# Designing an antibody Fv against UPF0102 protein BGO01_10970

The target is the bacterial UPF0102 protein BGO01_10970: MSRRPGTDAEDQAARYLTQLGYTLVTRRFKAQKGEIDLVALDGDTLVFVEVKERLTGFSPEEAVGSRKVSRLISASQEYINKMEEYSRAVRFDVIAIDRDGLRHHIGSIEP

The starting Fv, with its heavy (HC) and light (LC) chains each numbered sequentially, is: VH: EVQLVESGGGLVQPGGSLRLSCAASGFTLRRIFIHWVRQAPGKGLEWVASIYPKKGVGSYADSVKGRFTISADTSKNTAYLQMNSLRAEDTAVYYCARDTTYDGGTIEFNGGLDYWGQGTLVTVSS VL: DIQMTQSPSSLSASVGDRVTITCRASQSSFFWYAWYQQKPGKAPKLLIYSASKLASGVPSRFSGSRSGTDFTLTISSLQPEDFATYYCQQSLLPYGYTFGQGTKVEIK

Backbone model:
């Protein structure tokens, strides 16, 4: 069985979030100015999740640059407008997955 | 100092029920996955159930689904395994263990169960 | 549906011997692997996590390695305190654990 880039890590992150009691709402939301890997609810809080993967060499956290952050924030605004989600608290999380484990950075991106 | 202490084991008849406790100290259960692993006499290790204590959904091995319920009370820093419809094959030492840490807003999982309790024996016999 | 096949089921060795225990996973990729030591009457103790990393306080004579779906625990020079049963384990994120059936290491 062949593996596609990013699919296993995103599936693992989705399963992990479900076990935390989050509700998964959307995967791979594409916006004009960026994309969002996972959109979930943590209770009433709308959570936009970036999933980063490195199998060797580099920490996944080191790959989150300021340009990627700006695109994620822009994509989240498009999501909120499209889904009319104006009344929820909003949070941005990073889930990093590599050979050393999974790390979930809660609220790690500040708009 | 991190510790996990199981209690609640004992002798029970088939079809009976028992509730195990796993008291944690040296860390807070709130954002930590807790696992139950059992070992039948003279046999190997078998994963039973897992939970993320705050608002998490328990996950279960096929052998116990529908009969066992894992839960947690974060105010008591304690996880529980409610065991119903017990069978002779459920006879085992039951361990609780953790594989995650929480620090500075980060939950970390590396796939290794680094802390285990001493175990509590459950015997299911007529 | 994930299975860990551990071999051998038991072995006898002398102090100073190099001991190798092998596990084979039925699936590969993105799973984390660990090795445990268990002495009679005691809880298991983590030796190796992430396939090859030593847990805190574990002697350097223990090492782990991975080649595809094959995972190996090596004790480079067996010591008297290494008489124990060893288990491999695969974890699915974030739960769903599968253990090998164990390898009993006996000192001749």
């Amino acid at each position: 069985m062949s593996r596609r880039p990013g699919t296993d890590a995103e599936d693992q992150a989705a399963r992990y979030l479900t076990q935390l009691g989050y509700t998964l709402v959307t995967r791979r939301f594409k916006a004009q100015k960026g994309e969002i890997d996972l959109v979930a609810l943590d209770g009433d809080t709308l959570v936009f999740v970036e999933v980063k993967e490195r199998l060797t060499g580099f920490s996944p956290e080191e790959a989150v640059g300021s340009r990627k952050v700006s695109r994620l924030i822009s994509a989240s605004q498009e999501y909120i407008n499209k889904m009319e989600e104006y009344s929820r608290a909003v949070r941005f999380d990073v889930i990093a997955i590599d050979r050393d484990g999974l790390r979930h950075h809660i609220g790690s991106i500040e708009p | 100092e991190v510790q996990l202490v199981e209690s609640g084991g004992g002798l029970v008849q088939p079809g009976g029920s028992l509730r195990l406790s796993c008291a944690a100290s040296g860390f807070t259960l709130r954002r930590i996955f807790i696992h139950w692993v059992r070992q039948a006499p003279g046999k190997g290790l078998e994963w039973v159930a897992s939970i993320y204590p705050k608002k998490g959904v328990g996950s279960y091995a096929d052998s116990v689904k529908g009969r066992f319920t894992i839960s947690a009370d974060t105010s008591k820093n304690t996880a529980y395994l409610q065991m119903n419809s017990l069978r002779a094959e459920d006879t085992a030492v039951y361990y609780c263990a953790r594989d995650t840490t929480y620090d500075g807003g980060t939950i970390e999982f590396n796939g290794g169960l680094d802390y285990w309790g001493q175990g509590t024996l459950v015997t299911v016999s007529s | 549906d994930i299975q860990m096949t551990q071999s051998p089921s038991s072995l006898s060795a002398s102090v100073g011997d190099r001991v190798t225990i092998t596990c084979r996973a039925s699936q590969s990729s993105f799973f984390w692997y660990a090795w445990y030591q268990q002495k009679p009457g005691k809880a298991p103790k983590l030796l190796i996590y992430s396939a090859s990393k030593l847990a805190s306080g574990v002697p350097s004579r223990f090492s782990g390695s991975r080649s595809g779906t094959d995972f190996t625990l090596t004790i480079s020079s067996l010591q008297p305190e290494d008489f124990a049963t060893y288990y491999c384990q695969q974890s699915l994120l974030p739960y769903g654990y599968t253990f090998g059936q164990g390898t009993k290491v006996e000192i001749k």

Every structure and every statement about binding here comes from computational prediction, not measurement.

## CDR-H3 and the target strand

Which direction does the predicted affinity move with HC G56R+V57I+T106F? In CDR-H2, HC G56 grazes target Q19, L20 and G21, and HC V57 grazes T18 and Q19. In CDR-H3, HC T106 hydrogen-bonds to target H105 and packs against it.

Sharply downward. The mutant has no reliable pose. Phenylalanine cannot keep threonine's side-chain hydrogen bonding, and arginine may crowd the target helix, but the three effects cannot be separated.

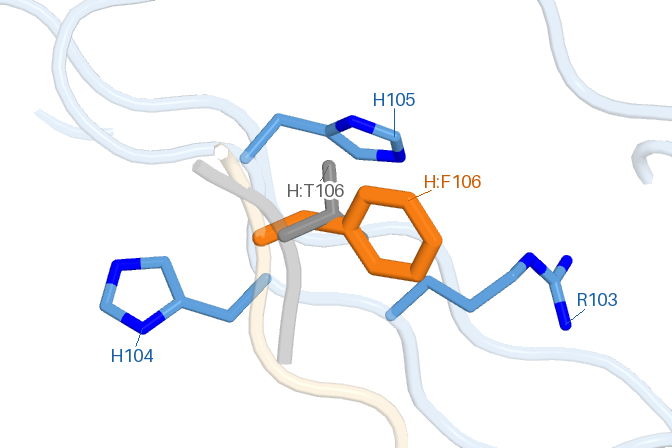
HC T106F beside target R103, H104 and H105, with the old side chain gray, the new one orange and the target's residues blue. The close-ups each come from a single predicted structure, whose polar contacts are dashed; the text follows the consensus of the predictions, so the two can differ.

Is HC F109H predicted to be a better binder, a worse one, or equivalent? This CDR-H3 phenylalanine packs against target L102, and their backbones share a hydrogen bond.

A much worse binder, with no dependable placement on the target. Histidine keeps a ring but is smaller and more polar, which probably suits the leucine poorly.

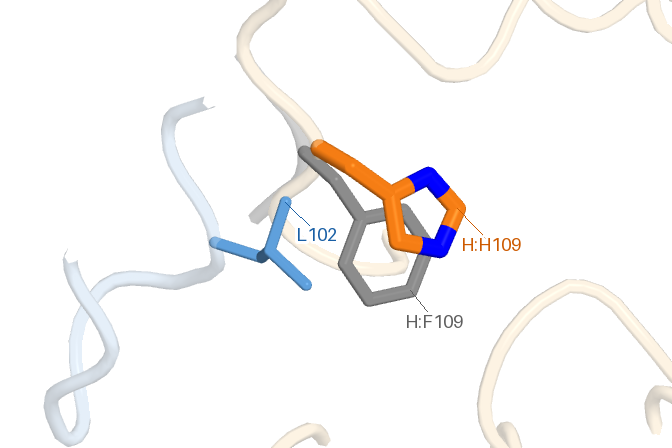
HC F109H with target L102.

Does HC Y102S hurt or help predicted binding? This CDR-H3 tyrosine only brushes target I106.

It hurts. Serine makes no lasting contact, and HC F109 loses its packing on target L102. The tyrosine may therefore support the loop's shape despite touching so little.

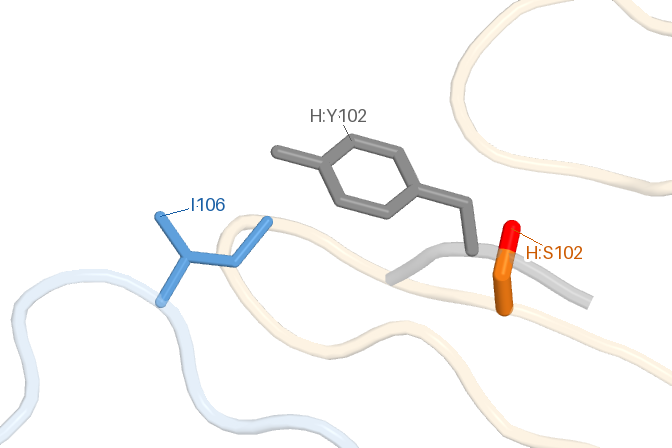
HC Y102S with target I106.

Where does the computed affinity go with HC Y52N+F109Y plus LC S50L? HC Y52 in CDR-H2 rests on target L20, HC F109 pairs with target L102, and LC S50 in CDR-L2 lies against target D100.

Far downward, and no trustworthy pose emerges. Both leucines get more polar partners while the aspartate gets a greasy one. Any of these mismatches could be responsible.

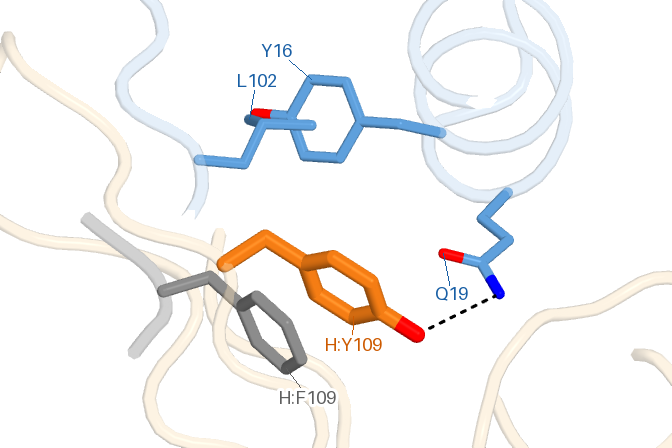
HC F109Y with target Y16, Q19 and L102.

How does HC F109D rate in the prediction: better, worse, or equivalent? The parent sequence again offers phenylalanine's packing and backbone bond to target L102.

Much worse, with no settled pose. Aspartate has the same backbone groups, so the side chain seems to matter. As with histidine, polarity probably costs this site its hydrophobic fit.

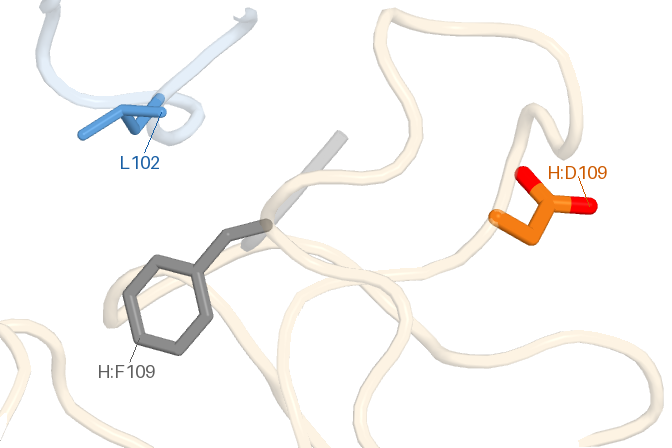
HC F109D near target L102, with the mutant laid onto the pose of the parent sequence.

## CDR-H2 and the neighboring loops

Is HC Y52W+I107V plus LC Y95W expected to hurt or help binding? HC Y52 packs on target L20. HC I107 in CDR-H3 bonds backbone to backbone with target H104 and leans on I106. LC Y95 in CDR-L3 touches target Q19.

It hurts. Both tryptophans keep their predecessors' partners, and valine keeps the backbone bond but no longer reaches target I106. That lost packing is a plausible cause, though the larger rings may contribute.

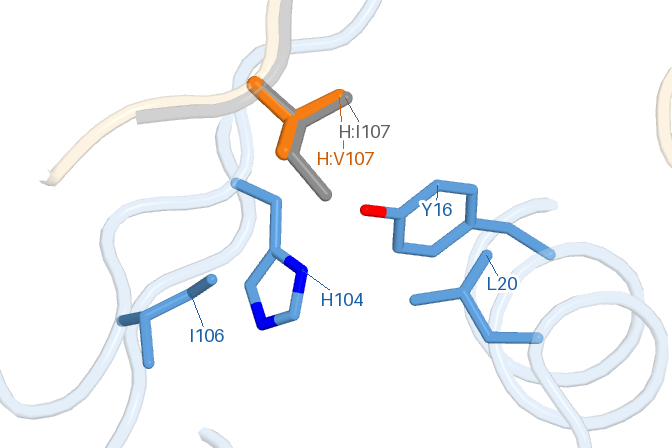
HC I107V with target Y16, L20, H104 and I106.

Which way does the modelled affinity shift with HC K54H+G105I+I107R? HC K54 in CDR-H2 has no regular partner. HC G105 and HC I107 form backbone bonds with target I106 and H104 respectively, and the isoleucine also packs on I106.

Nowhere; it stays about level, but the Fv sits differently. HC H54 grazes target E110, HC I105 has no steady contact, and HC R107 packs on target G107 and bonds to its backbone. The new arrangement may compensate for the lost strand pairing, so this says little about tolerance in the original pose.

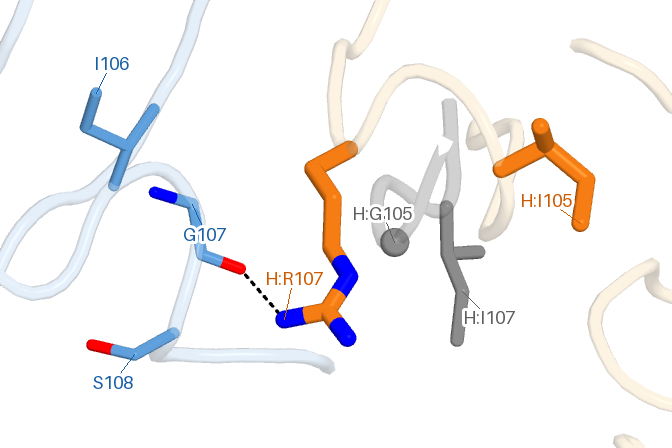
HC I107R+G105I with target I106, G107 and S108, with the old binder laid onto the new pose.

Should HC K55S make a better, worse, or equivalent binder, going by the model? This CDR-H2 lysine skims target L20 and G21 at the end of the helix.

A better binder, and the mutant becomes the parent sequence. Serine hydrogen-bonds to the backbone of target L20. HC K54 also gains a salt bridge to target D42, HC V57 packs on G21, and LC L93 on Q19. A short hydroxyl side chain suits the exposed backbone at a helix end and probably lets the loop settle closer.

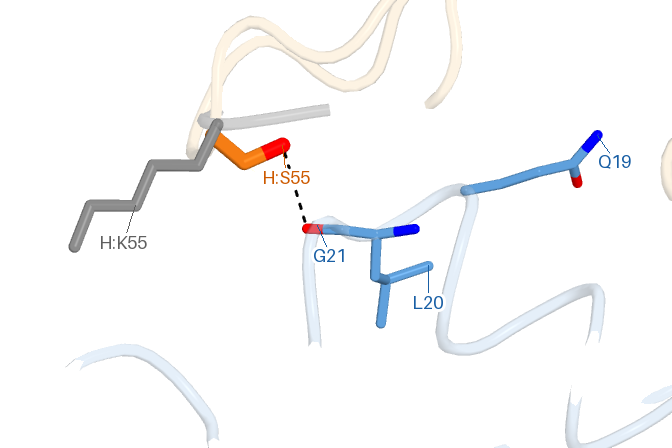
HC K55S with target Q19, L20 and G21.

## The LC loops and the target helix

Does the prediction have LC S29I hurting or helping binding? This CDR-L1 serine has no consistent contact with the target.

Neither. Isoleucine finds no partner either. LC L93 gains a backbone hydrogen bond to target R15 but leaves Y16, and LC F30 loses its backbone bond to Q12. These shifts appear to balance.

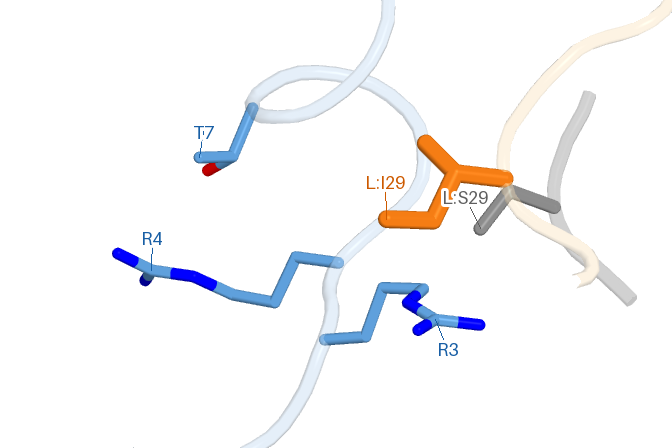
LC S29I with target R3, R4 and T7.

In which direction does HC Y52F+E108W plus LC P94M send the predicted affinity? HC Y52 packs on target L20, and HC E108 in CDR-H3 on R103. LC P94 in CDR-L3 lies against target R15 and Q19, with a backbone hydrogen bond to Q19.

Downward. All three replacements keep their packing partners, and HC T106 adds contact with target R103. However, the backbone bond to Q19 disappears, as does LC L93's packing there. Losing proline's rigidity may loosen CDR-L3, though losing a negative charge beside R103 could matter too.

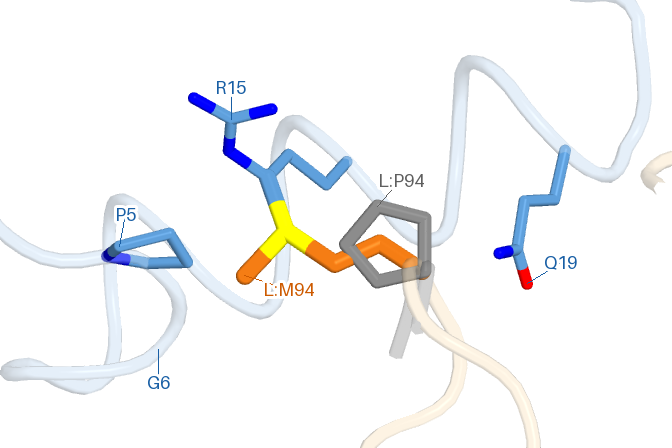
LC P94M with target P5, G6, R15 and Q19.

Better, worse, or equivalent: what is predicted for LC G96A? This CDR-L3 glycine makes no stable target contact.

Equivalent. Alanine makes none either. HC S59 gains a hydrogen bond to target Q19, LC L93 trades Q19 for Q12, and LC P94 exchanges its R15 packing and Q19 bond for contact with Y16. The loop seems to have several comparable ways of meeting the helix.

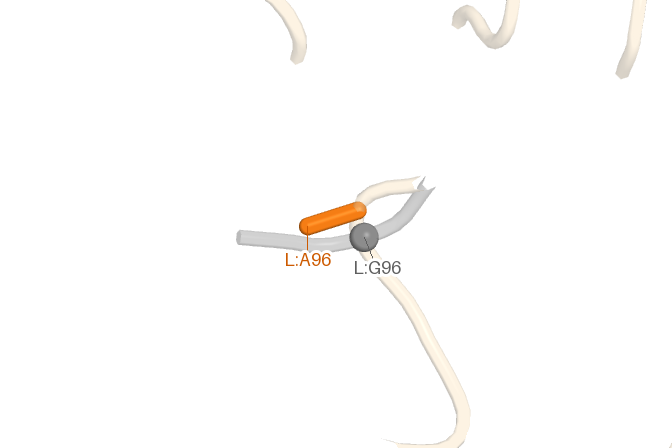
LC G96A, with no target residue close enough to be drawn.

Would HC F33Y+S59Y+I107H hurt or help modelled binding? HC F33 in CDR-H1 covers target Y16, Q19 and L20, while HC S59 in CDR-H2 brushes Q19. HC I107 holds target H104 through its backbone and packs on I106.

It hurts badly, leaving no convincing pose. Added bulk and polarity may disturb the helix and strand contacts at once, but no single mutation can be blamed.

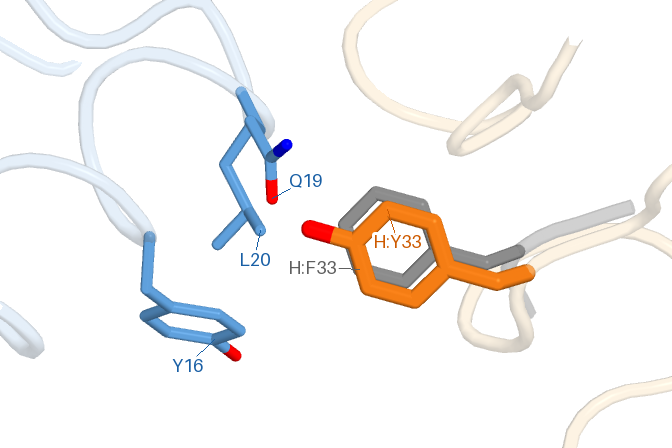
HC F33Y near target Y16, Q19 and L20, with the mutant laid onto the pose of the parent sequence.

What happens to the expected affinity with HC Y52R plus LC S29R+P94G? HC Y52 rests on target L20, LC S29 has no steady partner, and LC P94 packs on target R15 and Q19 and bonds to the latter.

It falls steeply, and the pose is unresolved. A charge now replaces the ring beside the leucine, and flexible glycine replaces proline. Either change could be costly, and the second arginine's role is unknown.

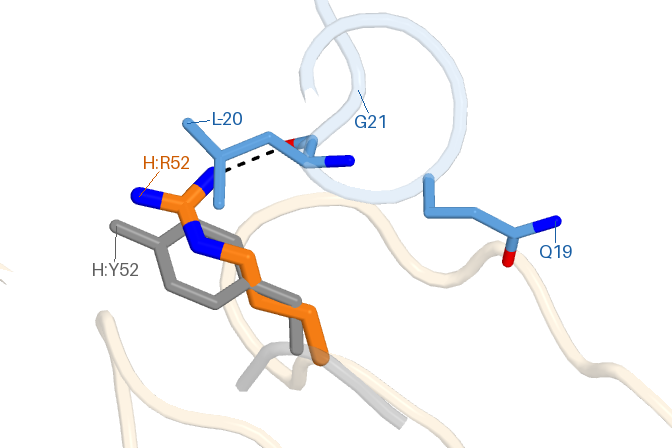
HC Y52R with target Q19, L20 and G21.

## Around target Q12 and the strand

Is HC R31V+T106S plus LC L92N computed to bind better, worse, or equivalently? HC R31 in CDR-H1 grazes target I106, HC T106 bonds to and packs on H105, and LC L92 in CDR-L3 packs on Q12.

Worse. Serine keeps the bond to target H105 without the packing, and valine and asparagine have no lasting contacts. Also lost are HC K54's salt bridge to target D42, HC V57's packing on G21 and LC P94's bond to Q19. Several modest losses probably add up.

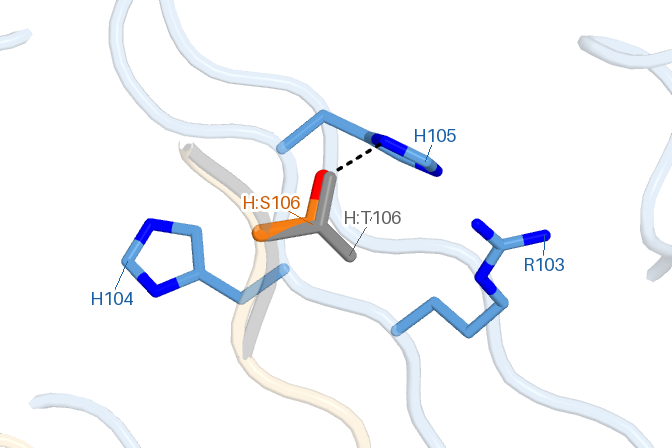
HC T106S with target R103, H104 and H105.

Does LC F30Y help or hurt in the prediction? This CDR-L1 phenylalanine packs on target I97 and D98 and makes a backbone hydrogen bond to Q12.

Neither. Tyrosine stays on target I97 and packs on Q12 and E53, without the hydrogen bond. This partly polar site seems to accept either ring.

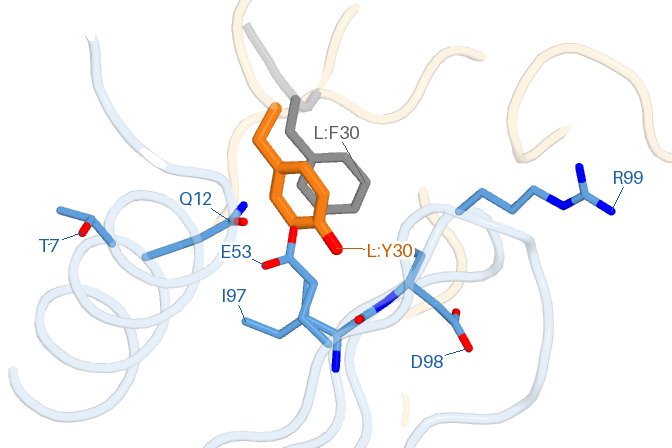
LC F30Y with target T7, Q12, E53, I97, D98 and R99.

Which direction does the predicted affinity take with HC N110T plus LC W32Y+Y95G? HC N110 in CDR-H3 skims target D100 and G101. LC W32 in CDR-L1 packs on target Q12, I97 and G101 and bonds to the backbone of D98. LC Y95 has no steady contact in the current parent sequence.

Upward, and this mutant becomes the parent sequence. LC Y32 hydrogen-bonds to target Q12 and the backbones of D98 and G101, and packs on R99 and G101. HC T110 still only skims the target, and LC G95 has no partner. LC L92 gains a backbone bond to target Q12 as LC F30 loses one. LC L93 gains packing on R15, while LC P94 stops packing on R15 and Q19. Tyrosine's fit to this polar turn is an attractive explanation, but no mutant isolates it.

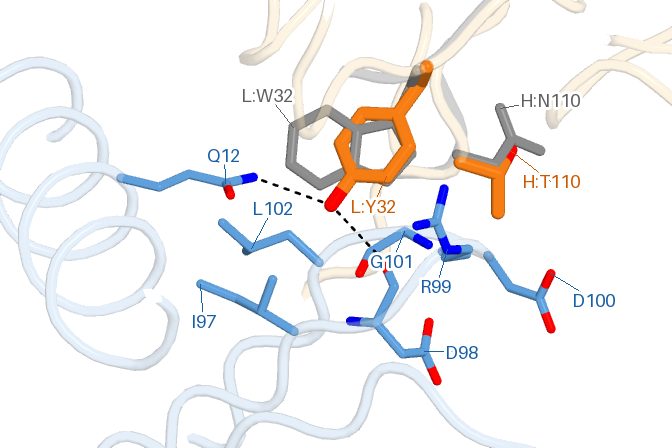
LC W32Y and HC N110T with target Q12, I97, D98, R99, D100, G101 and L102.

## What the target wants from a binder

The best design carries HC K55S+N110T and LC W32Y+Y95G. It has a confidently modelled interface and is predicted to bind far better than the starting Fv.

Its sequence is: VH: EVQLVESGGGLVQPGGSLRLSCAASGFTLRRIFIHWVRQAPGKGLEWVASIYPKSGVGSYADSVKGRFTISADTSKNTAYLQMNSLRAEDTAVYYCARDTTYDGGTIEFTGGLDYWGQGTLVTVSS VL: DIQMTQSPSSLSASVGDRVTITCRASQSSFFYYAWYQQKPGKAPKLLIYSASKLASGVPSRFSGSRSGTDFTLTISSLQPEDFATYYCQQSLLPGGYTFGQGTKVEIK

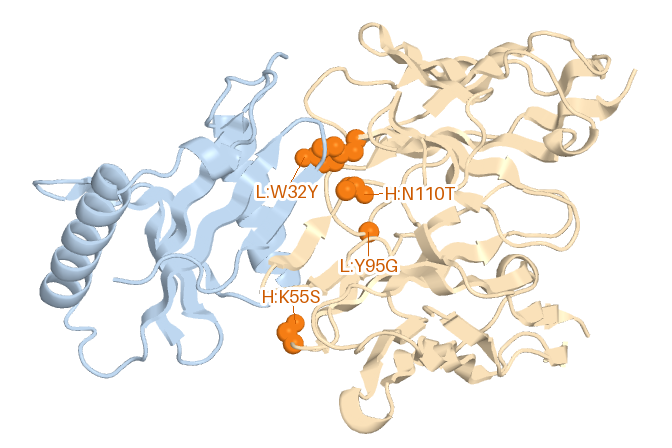
The whole final complex, with the target pale blue, the binder pale orange and the side chains that differ from the start as orange spheres.

Along the target strand, the predictions favor backbone pairing of HC G105, I107 and F109 with target I106, H104 and L102 respectively. The clearest side-chain preference is hydrophobic phenylalanine at HC 109. HC Y102 seems to support it, while HC T106 and I107 add packing on target H105 and I106.

At the helix, they favor a small hydrogen-bonding residue at HC 55, with HC K54 reaching target D42. The rings of HC F33 and Y52 cover target L20, and LC L92, L93 and P94 follow the helix from Q12 to Q19. Mutants that change these five all fare worse, though each carries other mutations too.

Around target I97 to G101, the favored design offers an aromatic ring at LC 30, tyrosine's hydrogen bonds at LC 32, and LC S50 and K53 as polar and charged partners for D100. LC 29 and LC 96 tolerate isoleucine and alanine without gain.

The predictions argue against polar or charged replacements at HC 109, trimming HC Y102 to serine, and combinations that strip packing from the strand and helix together.